Biochemist: Which surface of the target does this nanobody cover?

Structural biologist: A mostly helical patch, with a short adjoining loop, on AdhR, an HTH-type transcriptional regulator from Bacillota. All the structures and outcomes here come from computation, not laboratory measurement.

Biochemist: The target sequence is: MKYTIKEVSEKTGISPYTLRFYEKKGILPNIERDVHGVRMFDDDHIIWIEMVQALRSTNLPLLEIKQYLELYNEGNKTLQQRKVMLTHQKFEVEKQISCLMKALERINYKLALIDVQENKYEKMP

The starting nanobody is: QLQLVESGGGLVQAGGSMRLSCAASRNIGFLGMGWHRQAPGKQRELVAKIRLGSTDYADSVKGRFTISRDNTKNTVYLQMNSLKVEDTAVYYCAALSRRGEVLYWGQGTQVTVSS

Modelled complex:
Amino acid sequence: MKYTIKEVSEKTGISPYTLRFYEKKGILPNIERDVHGVRMFDDDHIIWIEMVQALRSTNLPLLEIKQYLELYNEGNKTLQQRKVMLTHQKFEVEKQISCLMKALERINYKLALIDVQENKYEKMP
Amino acid sequence: QLQLVESGGGLVQAGGSMRLSCAASRNIGFLGMGWHRQAPGKQRELVAKIRLGSTDYADSVKGRFTISRDNTKNTVYLQMNSLKVEDTAVYYCAALSRRGEVLYWGQGTQVTVSS
Repeated sequence: MKYTIKEVSEKTGISPYTLRFYEKKGILPNIERDVHGVRMFDDDHIIWIEMVQALRSTNLPLLEIKQYLELYNEGNKTLQQRKVMLTHQKFEVEKQISCLMKALERINYKLALIDVQENKYEKMP
Repeated sequence: QLQLVESGGGLVQAGGSMRLSCAASRNIGFLGMGWHRQAPGKQRELVAKIRLGSTDYADSVKGRFTISRDNTKNTVYLQMNSLKVEDTAVYYCAALSRRGEVLYWGQGTQVTVSS
């Protein structure tokens, strides 16, 4: 069955702008056009889009997601290459978590300072 | 068009076990997959889902049901142990979007648990 970009957007929750961007960047390959130049998507495109989006949760860049999926389709011979990609990304995500935890600590500190100021003006223990 | 075909349903005594299979007509990769069920007179409910690296279960089936997949066969399984009469339903395989919405439904397979 063939789908328009609007139908794909409705099925996947991905905007038509993002779908066109994926095509332009080669993330979403082999989209055919009808005689009027209108994009025609099939179920294989929908499955590919959903796999790309599932890997987005690892915070891999889109080009690396494409590379990972191409390696995945080659089977177990690429298992080690895929492990290296994900191990590197795990390290990058751990760094981001550390940065966000430090930001949260600073916010908590500033909130505590405000609490102290409010107590100075209301009542002392 | 992507087709999902369930098999393995039937009649089983309470306390028994049964395994459902769902074969996809196309390579589904690691697309999220799930099992839903619909008991007579009730709404369809999620039973189990499997995503990349994780599984989730309805509270009513935790510890008794196991979802698994074999990507080389484009097949998803639901192992059902310690079956209860309350588990009687039509069981549907589903392919899921990343947001958990159903992209494709199977036709369903009847599971009947007799006391």

Numbering is sequential along each chain, with no antibody scheme. What happens with Tyr104 to Asn, in the binder's CDR3?

Structural biologist: Predicted affinity falls. Neither this candidate nor the start can be placed reliably on the target, so contacts offer no explanation. The start remains the working design.

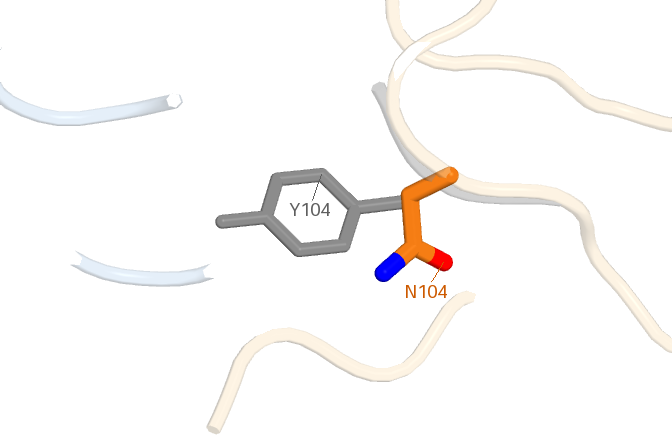
Tyr104 to Asn, with the old binder laid onto the new pose: old side chains are gray, new ones orange and target residues blue, though none is near enough to appear here. Dashes in these pictures mark polar contacts in a single prediction; the description keeps to bonds found in a majority of the models.

Biochemist: What about Arg98 to Tyr, in the same loop?

Structural biologist: The modelled interaction is essentially unchanged. The binder's placement stays uncertain, and Arg98 is retained.

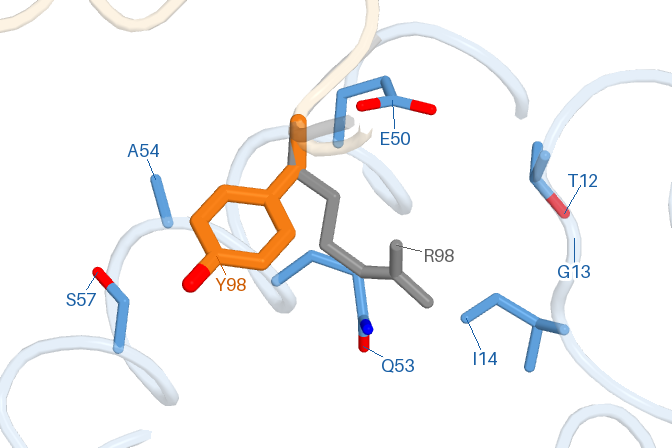
Arg98 to Tyr, with target residues including Thr12, Glu50 and Gln53.

Biochemist: And next door, Arg99 to Gln?

Structural biologist: Predicted affinity rises, and this candidate becomes the working design. The binder now takes a defined pose, yet Gln99 has no consistent partner on the target. Removing a long, charged side chain may help the loop settle, but the contacts don't establish that.

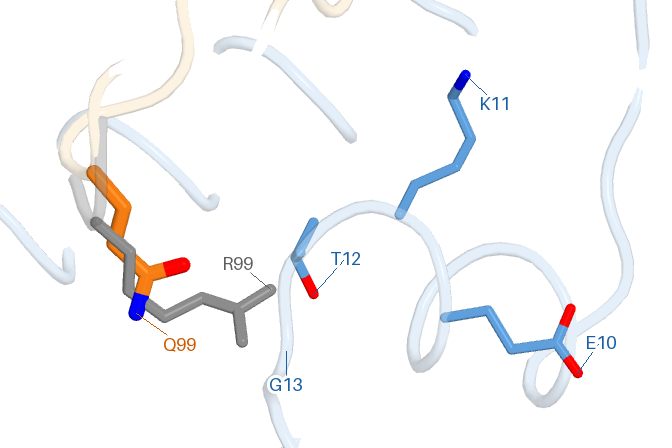
Arg99 to Gln, beside target Glu10, Lys11, Thr12 and Gly13.

Biochemist: With Gln99 in place, what does Arg98 to Phe do?

Structural biologist: It leaves predicted affinity about level, so it isn't kept. Arginine forms a salt bridge with target Glu50 and a hydrogen bond to the backbone of target Thr12. Phenylalanine loses both, keeps the backbone bond to Glu50 and the contact with target Gln53, and reaches target Ala54 and Ser57. Binder Leu103 also gains packing and a backbone hydrogen bond with target Lys11. The gains and losses seem to cancel.

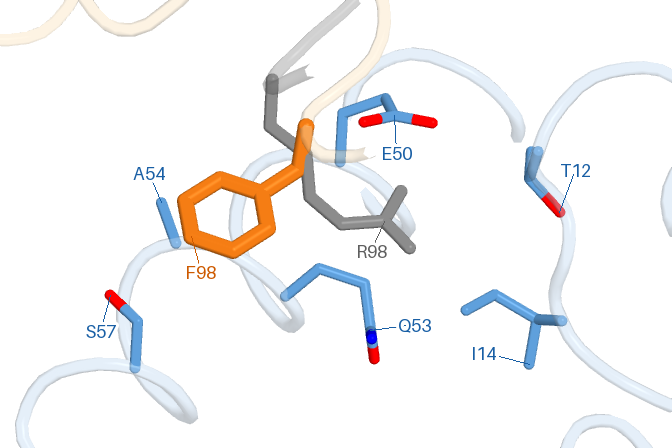
Arg98 to Phe, with target residues including Glu50, Gln53, Ala54 and Ser57.

Biochemist: Over in CDR1, how does Phe30 to Gly fare?

Structural biologist: The modelled interaction gets much weaker, and Phe30 stays. Its ring rests against target Met51, Leu55 and Tyr72, whereas the glycine candidate has no dependable pose. Covering that hydrophobic patch probably helps anchor the binder.

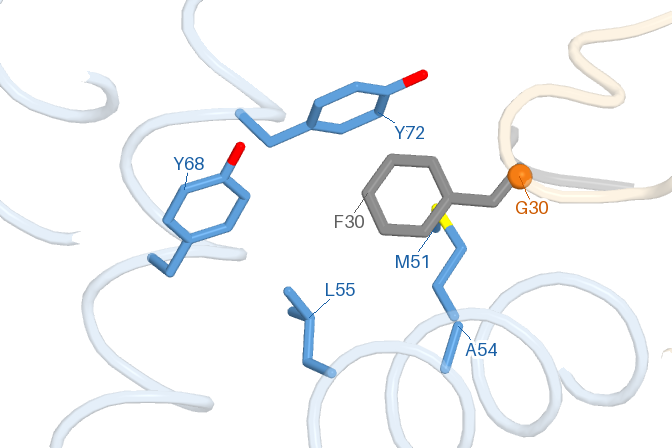
Phe30 to Gly, laid onto the earlier pose, with target residues including Met51, Leu55 and Tyr72.

Biochemist: And Gln99 to Gly, in CDR3?

Structural biologist: Predicted affinity falls sharply, so Gln99 remains. The defined pose disappears, though glutamine has no steady target contact to lose. Glycine's flexibility might unsettle the loop, but that is conjecture.

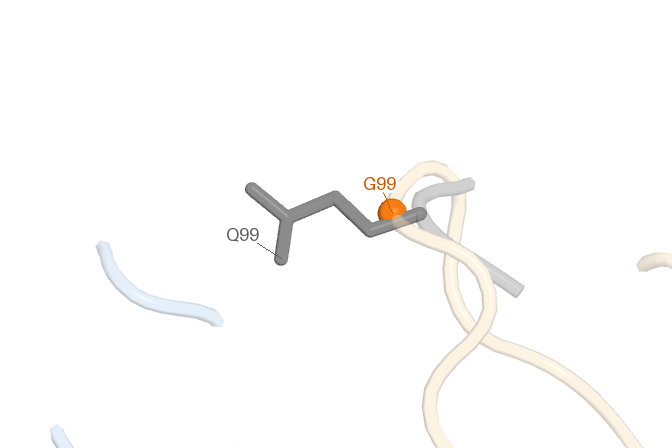
Gln99 to Gly, with no target residue close enough to draw.

Biochemist: What comes of Arg98 to Ser?

Structural biologist: A large rise in predicted affinity, making this the working design. Serine gives up arginine's salt bridge and its bond to target Thr12, but keeps the backbone bond to target Glu50 and adds side-chain hydrogen bonds to Glu50 and Gln53. A small hydroxyl group seems well suited to those polar helix residues.

The pose also shifts. Binder Ser97 now bonds to the Thr12 backbone, and binder Phe30 gains contact with target Ile47 and Glu50. Binder Leu2 lets go of target Asp43, and binder Arg26 stops packing against target Asp44. The benefit may partly reflect this rearrangement.

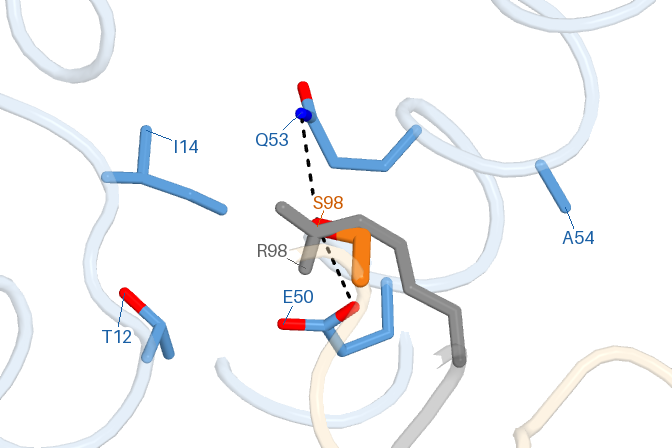
Arg98 to Ser, among target Thr12, Ile14, Glu50, Gln53 and Ala54.

Biochemist: From there, what about Ser98 to Gly?

Structural biologist: The modelled interaction becomes far weaker, so serine stays. Glycine retains only the backbone bond to target Glu50, and binder Ser97 and Glu101 lose their contacts with target Thr12. Smallness alone is apparently insufficient; the hydroxyl probably both engages the helix and steadies the loop.

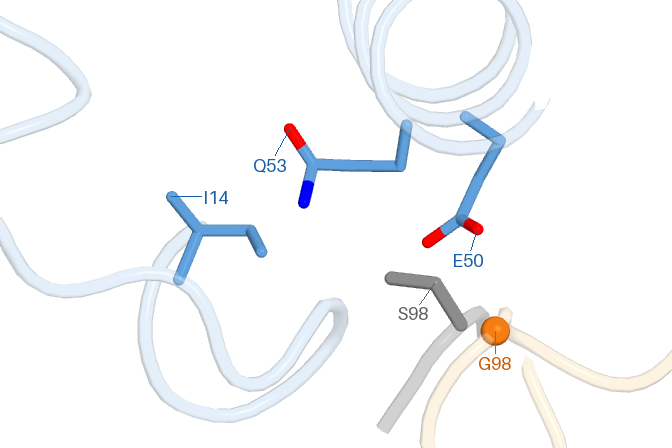
Ser98 to Gly, with target Ile14, Glu50 and Gln53.

Biochemist: Further along CDR3, how does Leu103 to Pro do?

Structural biologist: Predicted affinity drops steeply, and leucine is retained. It nestles against target Lys11, Thr12 and Glu50 while its backbone hydrogen-bonds to Lys11. With proline, no reliable pose emerges. Proline lacks an amide hydrogen and restricts the backbone, and either could disrupt that arrangement.

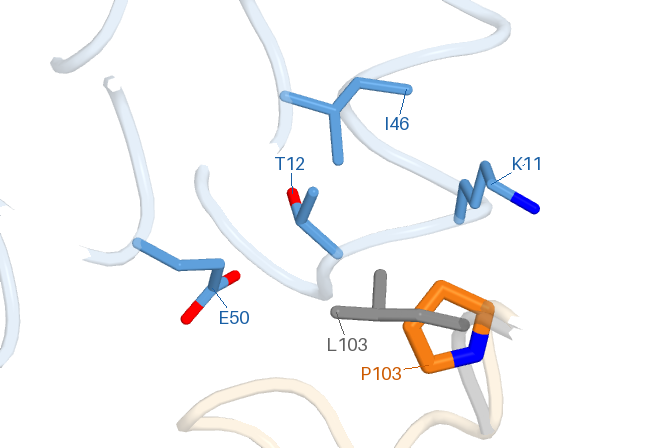
Leu103 to Pro, laid onto the earlier pose, with target Lys11, Thr12, Ile46 and Glu50.

Biochemist: What does Leu31 to His do in CDR1?

Structural biologist: It makes the modelled interaction much weaker, so Leu31 stays. Leucine lies against target Glu50, and the histidine candidate cannot be placed with confidence. A rigid, polar ring may fit poorly beside the same glutamate that binder Ser98 holds.

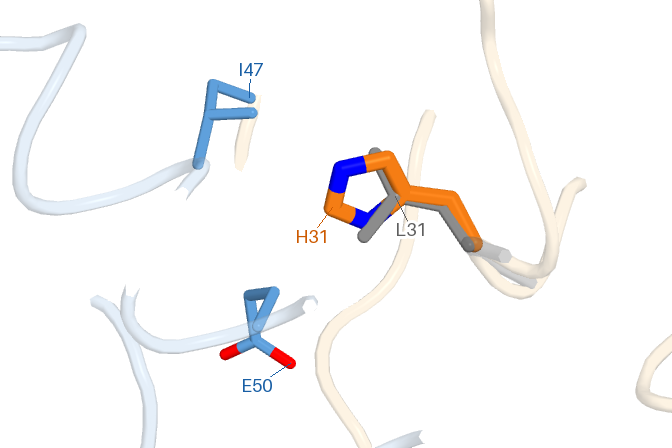
Leu31 to His, laid onto the earlier pose, with target Ile47 and Glu50.

Biochemist: And Glu101 to Arg, in CDR3?

Structural biologist: Predicted affinity rises, and the substitution joins the working design. Glutamate simply rests against target Thr12. Arginine keeps that contact, extends to target Gly13 and hydrogen-bonds to the backbone of target Glu10. A target helix ends here, and its exposed carbonyls plausibly suit a positive side chain better than a negative one.

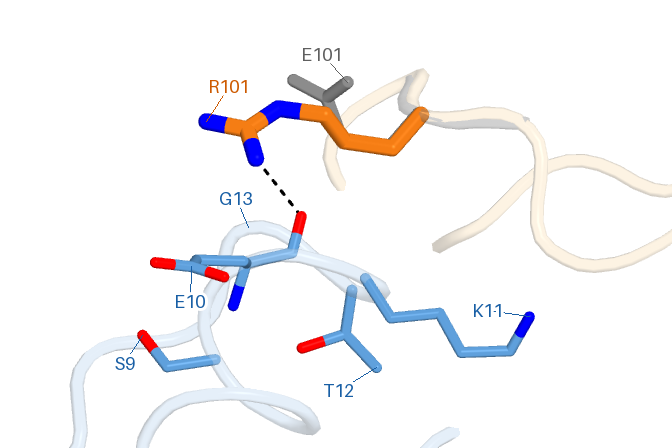
Glu101 to Arg, beside target residues Ser9 through Gly13.

Biochemist: How does Arg101 to Lys compare?

Structural biologist: Predicted affinity holds roughly steady, and arginine is carried forward. Lysine still meets target Thr12 and Gly13 but lacks the bond to Glu10, while binder Gln99 picks up target Ile14. That hydrogen bond therefore looks dispensable, and the shared charge or reach may matter more.

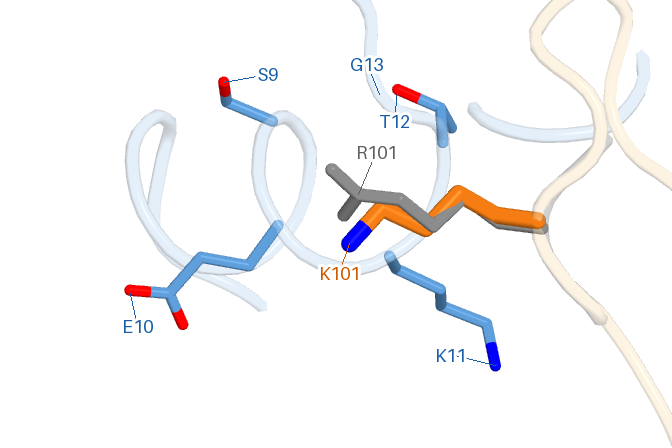
Arg101 to Lys, beside target residues Ser9 through Gly13.

Biochemist: What about Ser98 to Thr?

Structural biologist: The modelled interaction gets weaker, so Ser98 remains. Threonine preserves the bonds to target Glu50 and touches Gln53 and Ala54, but no longer hydrogen-bonds to Gln53. Target Thr12 also loses its bond from binder Ser97 and its packing with binder Arg101. The extra methyl group may nudge the loop out of position.

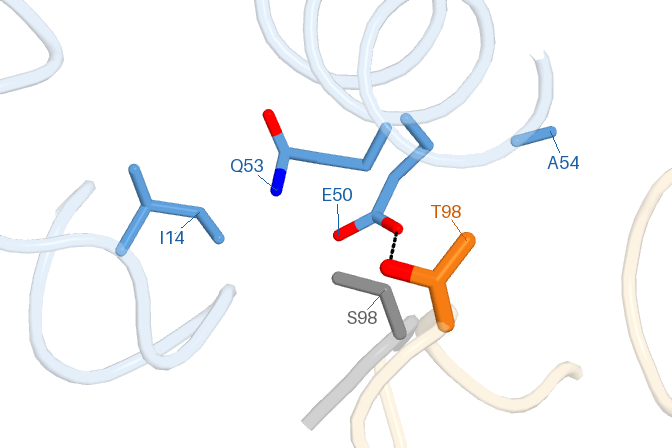
Ser98 to Thr, with target Ile14, Glu50, Gln53 and Ala54.

Biochemist: How does Phe30 to Gly fare in the present working design?

Structural biologist: Predicted affinity falls, and phenylalanine is kept. The ring now covers target Ile47, Glu50 and Met51, whereas glycine only grazes Glu50, Met51 and Ala54. Elsewhere, binder Asn27 gains a hydrogen bond to target Tyr72, binder Leu103 trades target Glu50 for Ile46, and binder Arg101 slips off target Thr12. The new contacts apparently cannot make up for the ring.

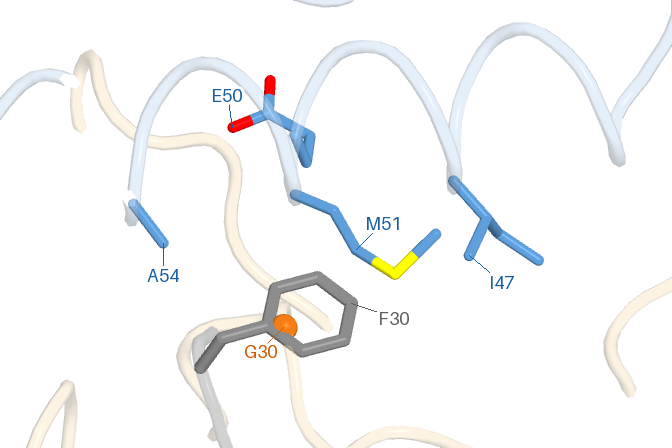
Phe30 to Gly, with target Ile47, Glu50, Met51 and Ala54.

Biochemist: And Phe30 to Ile?

Structural biologist: That gives a far weaker modelled interaction and is set aside. Of the ring's target partners, isoleucine keeps only Met51, and binder Arg101 again loses target Thr12. Being hydrophobic seems insufficient without the ring's breadth, though the contacts don't explain why the loss is so large compared with glycine's.

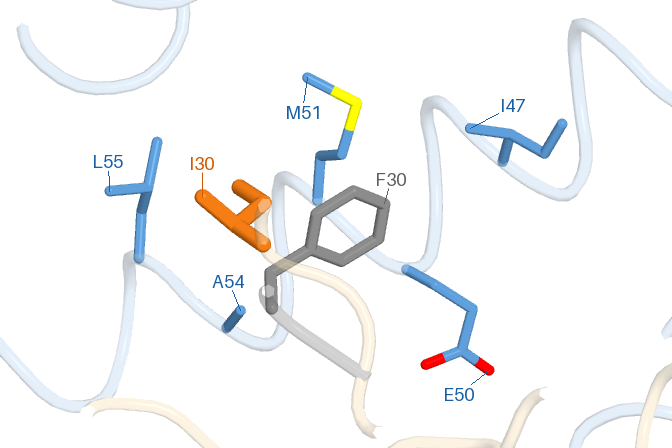
Phe30 to Ile, with target Ile47, Glu50, Met51, Ala54 and Leu55.

Biochemist: What happens with Leu103 to Lys, in CDR3?

Structural biologist: Predicted affinity falls a long way, so leucine stays. Its contacts with target Lys11, Thr12 and Glu50 give way to an uncertain placement. Lysine could still make a backbone hydrogen bond, which suggests that the side chain matters too. A positive charge may be costly to bury beside Lys11.

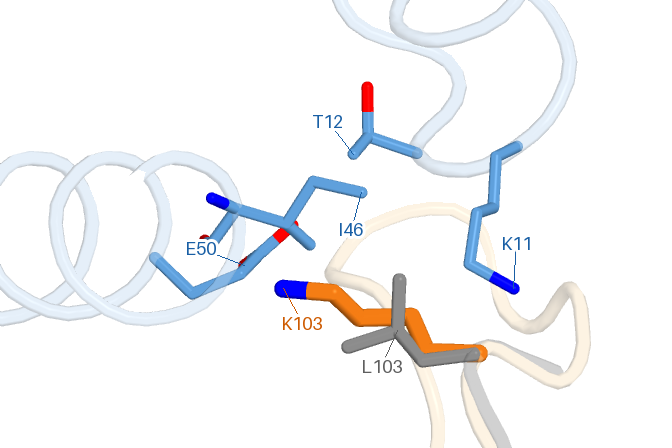
Leu103 to Lys, laid onto the earlier pose, with target Lys11, Thr12, Ile46 and Glu50.

Biochemist: Which candidate comes out best overall?

Structural biologist: The one combining Arg98 to Ser, Arg99 to Gln and Glu101 to Arg. Its predicted affinity is far above the start's, and its interface is modelled with confidence. Its sequence is: QLQLVESGGGLVQAGGSMRLSCAASRNIGFLGMGWHRQAPGKQRELVAKIRLGSTDYADSVKGRFTISRDNTKNTVYLQMNSLKVEDTAVYYCAALSSQGRVLYWGQGTQVTVSS

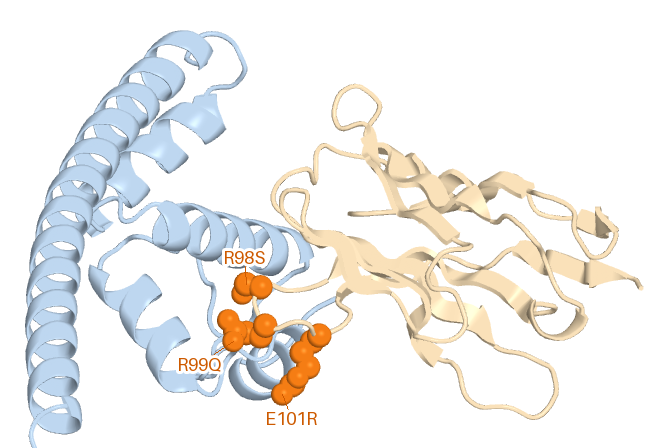
The whole final complex, with the target pale blue, the binder pale orange and the side chains that differ from the start as orange spheres.

Biochemist: So what does this target want from a binder?

Structural biologist: The predictions favor a CDR3 that links the target's Glu50 and Gln53 to its stretch from Glu10 to Gly13. On the binder, that means a small hydroxyl side chain at 98, specifically serine, glutamine over arginine or glycine at 99, and arginine or lysine at 101, with Ser97 bonding to the backbone of target Thr12.

They also favor an aromatic Phe30 across target Ile47, Glu50 and Met51, and nonpolar leucines at binder positions 31 and 103. In the final model, binder Tyr104 meets target Lys11 and hydrogen-bonds to Asp43, while binder Arg26 forms a salt bridge with target Asp44, although no candidate tests Arg26 or Ser97.

The predictions argue against glycine at 30, 98 or 99, bulky or branched residues at 98, isoleucine at 30, histidine at 31, glutamate at 101, proline or lysine at 103, and asparagine at 104.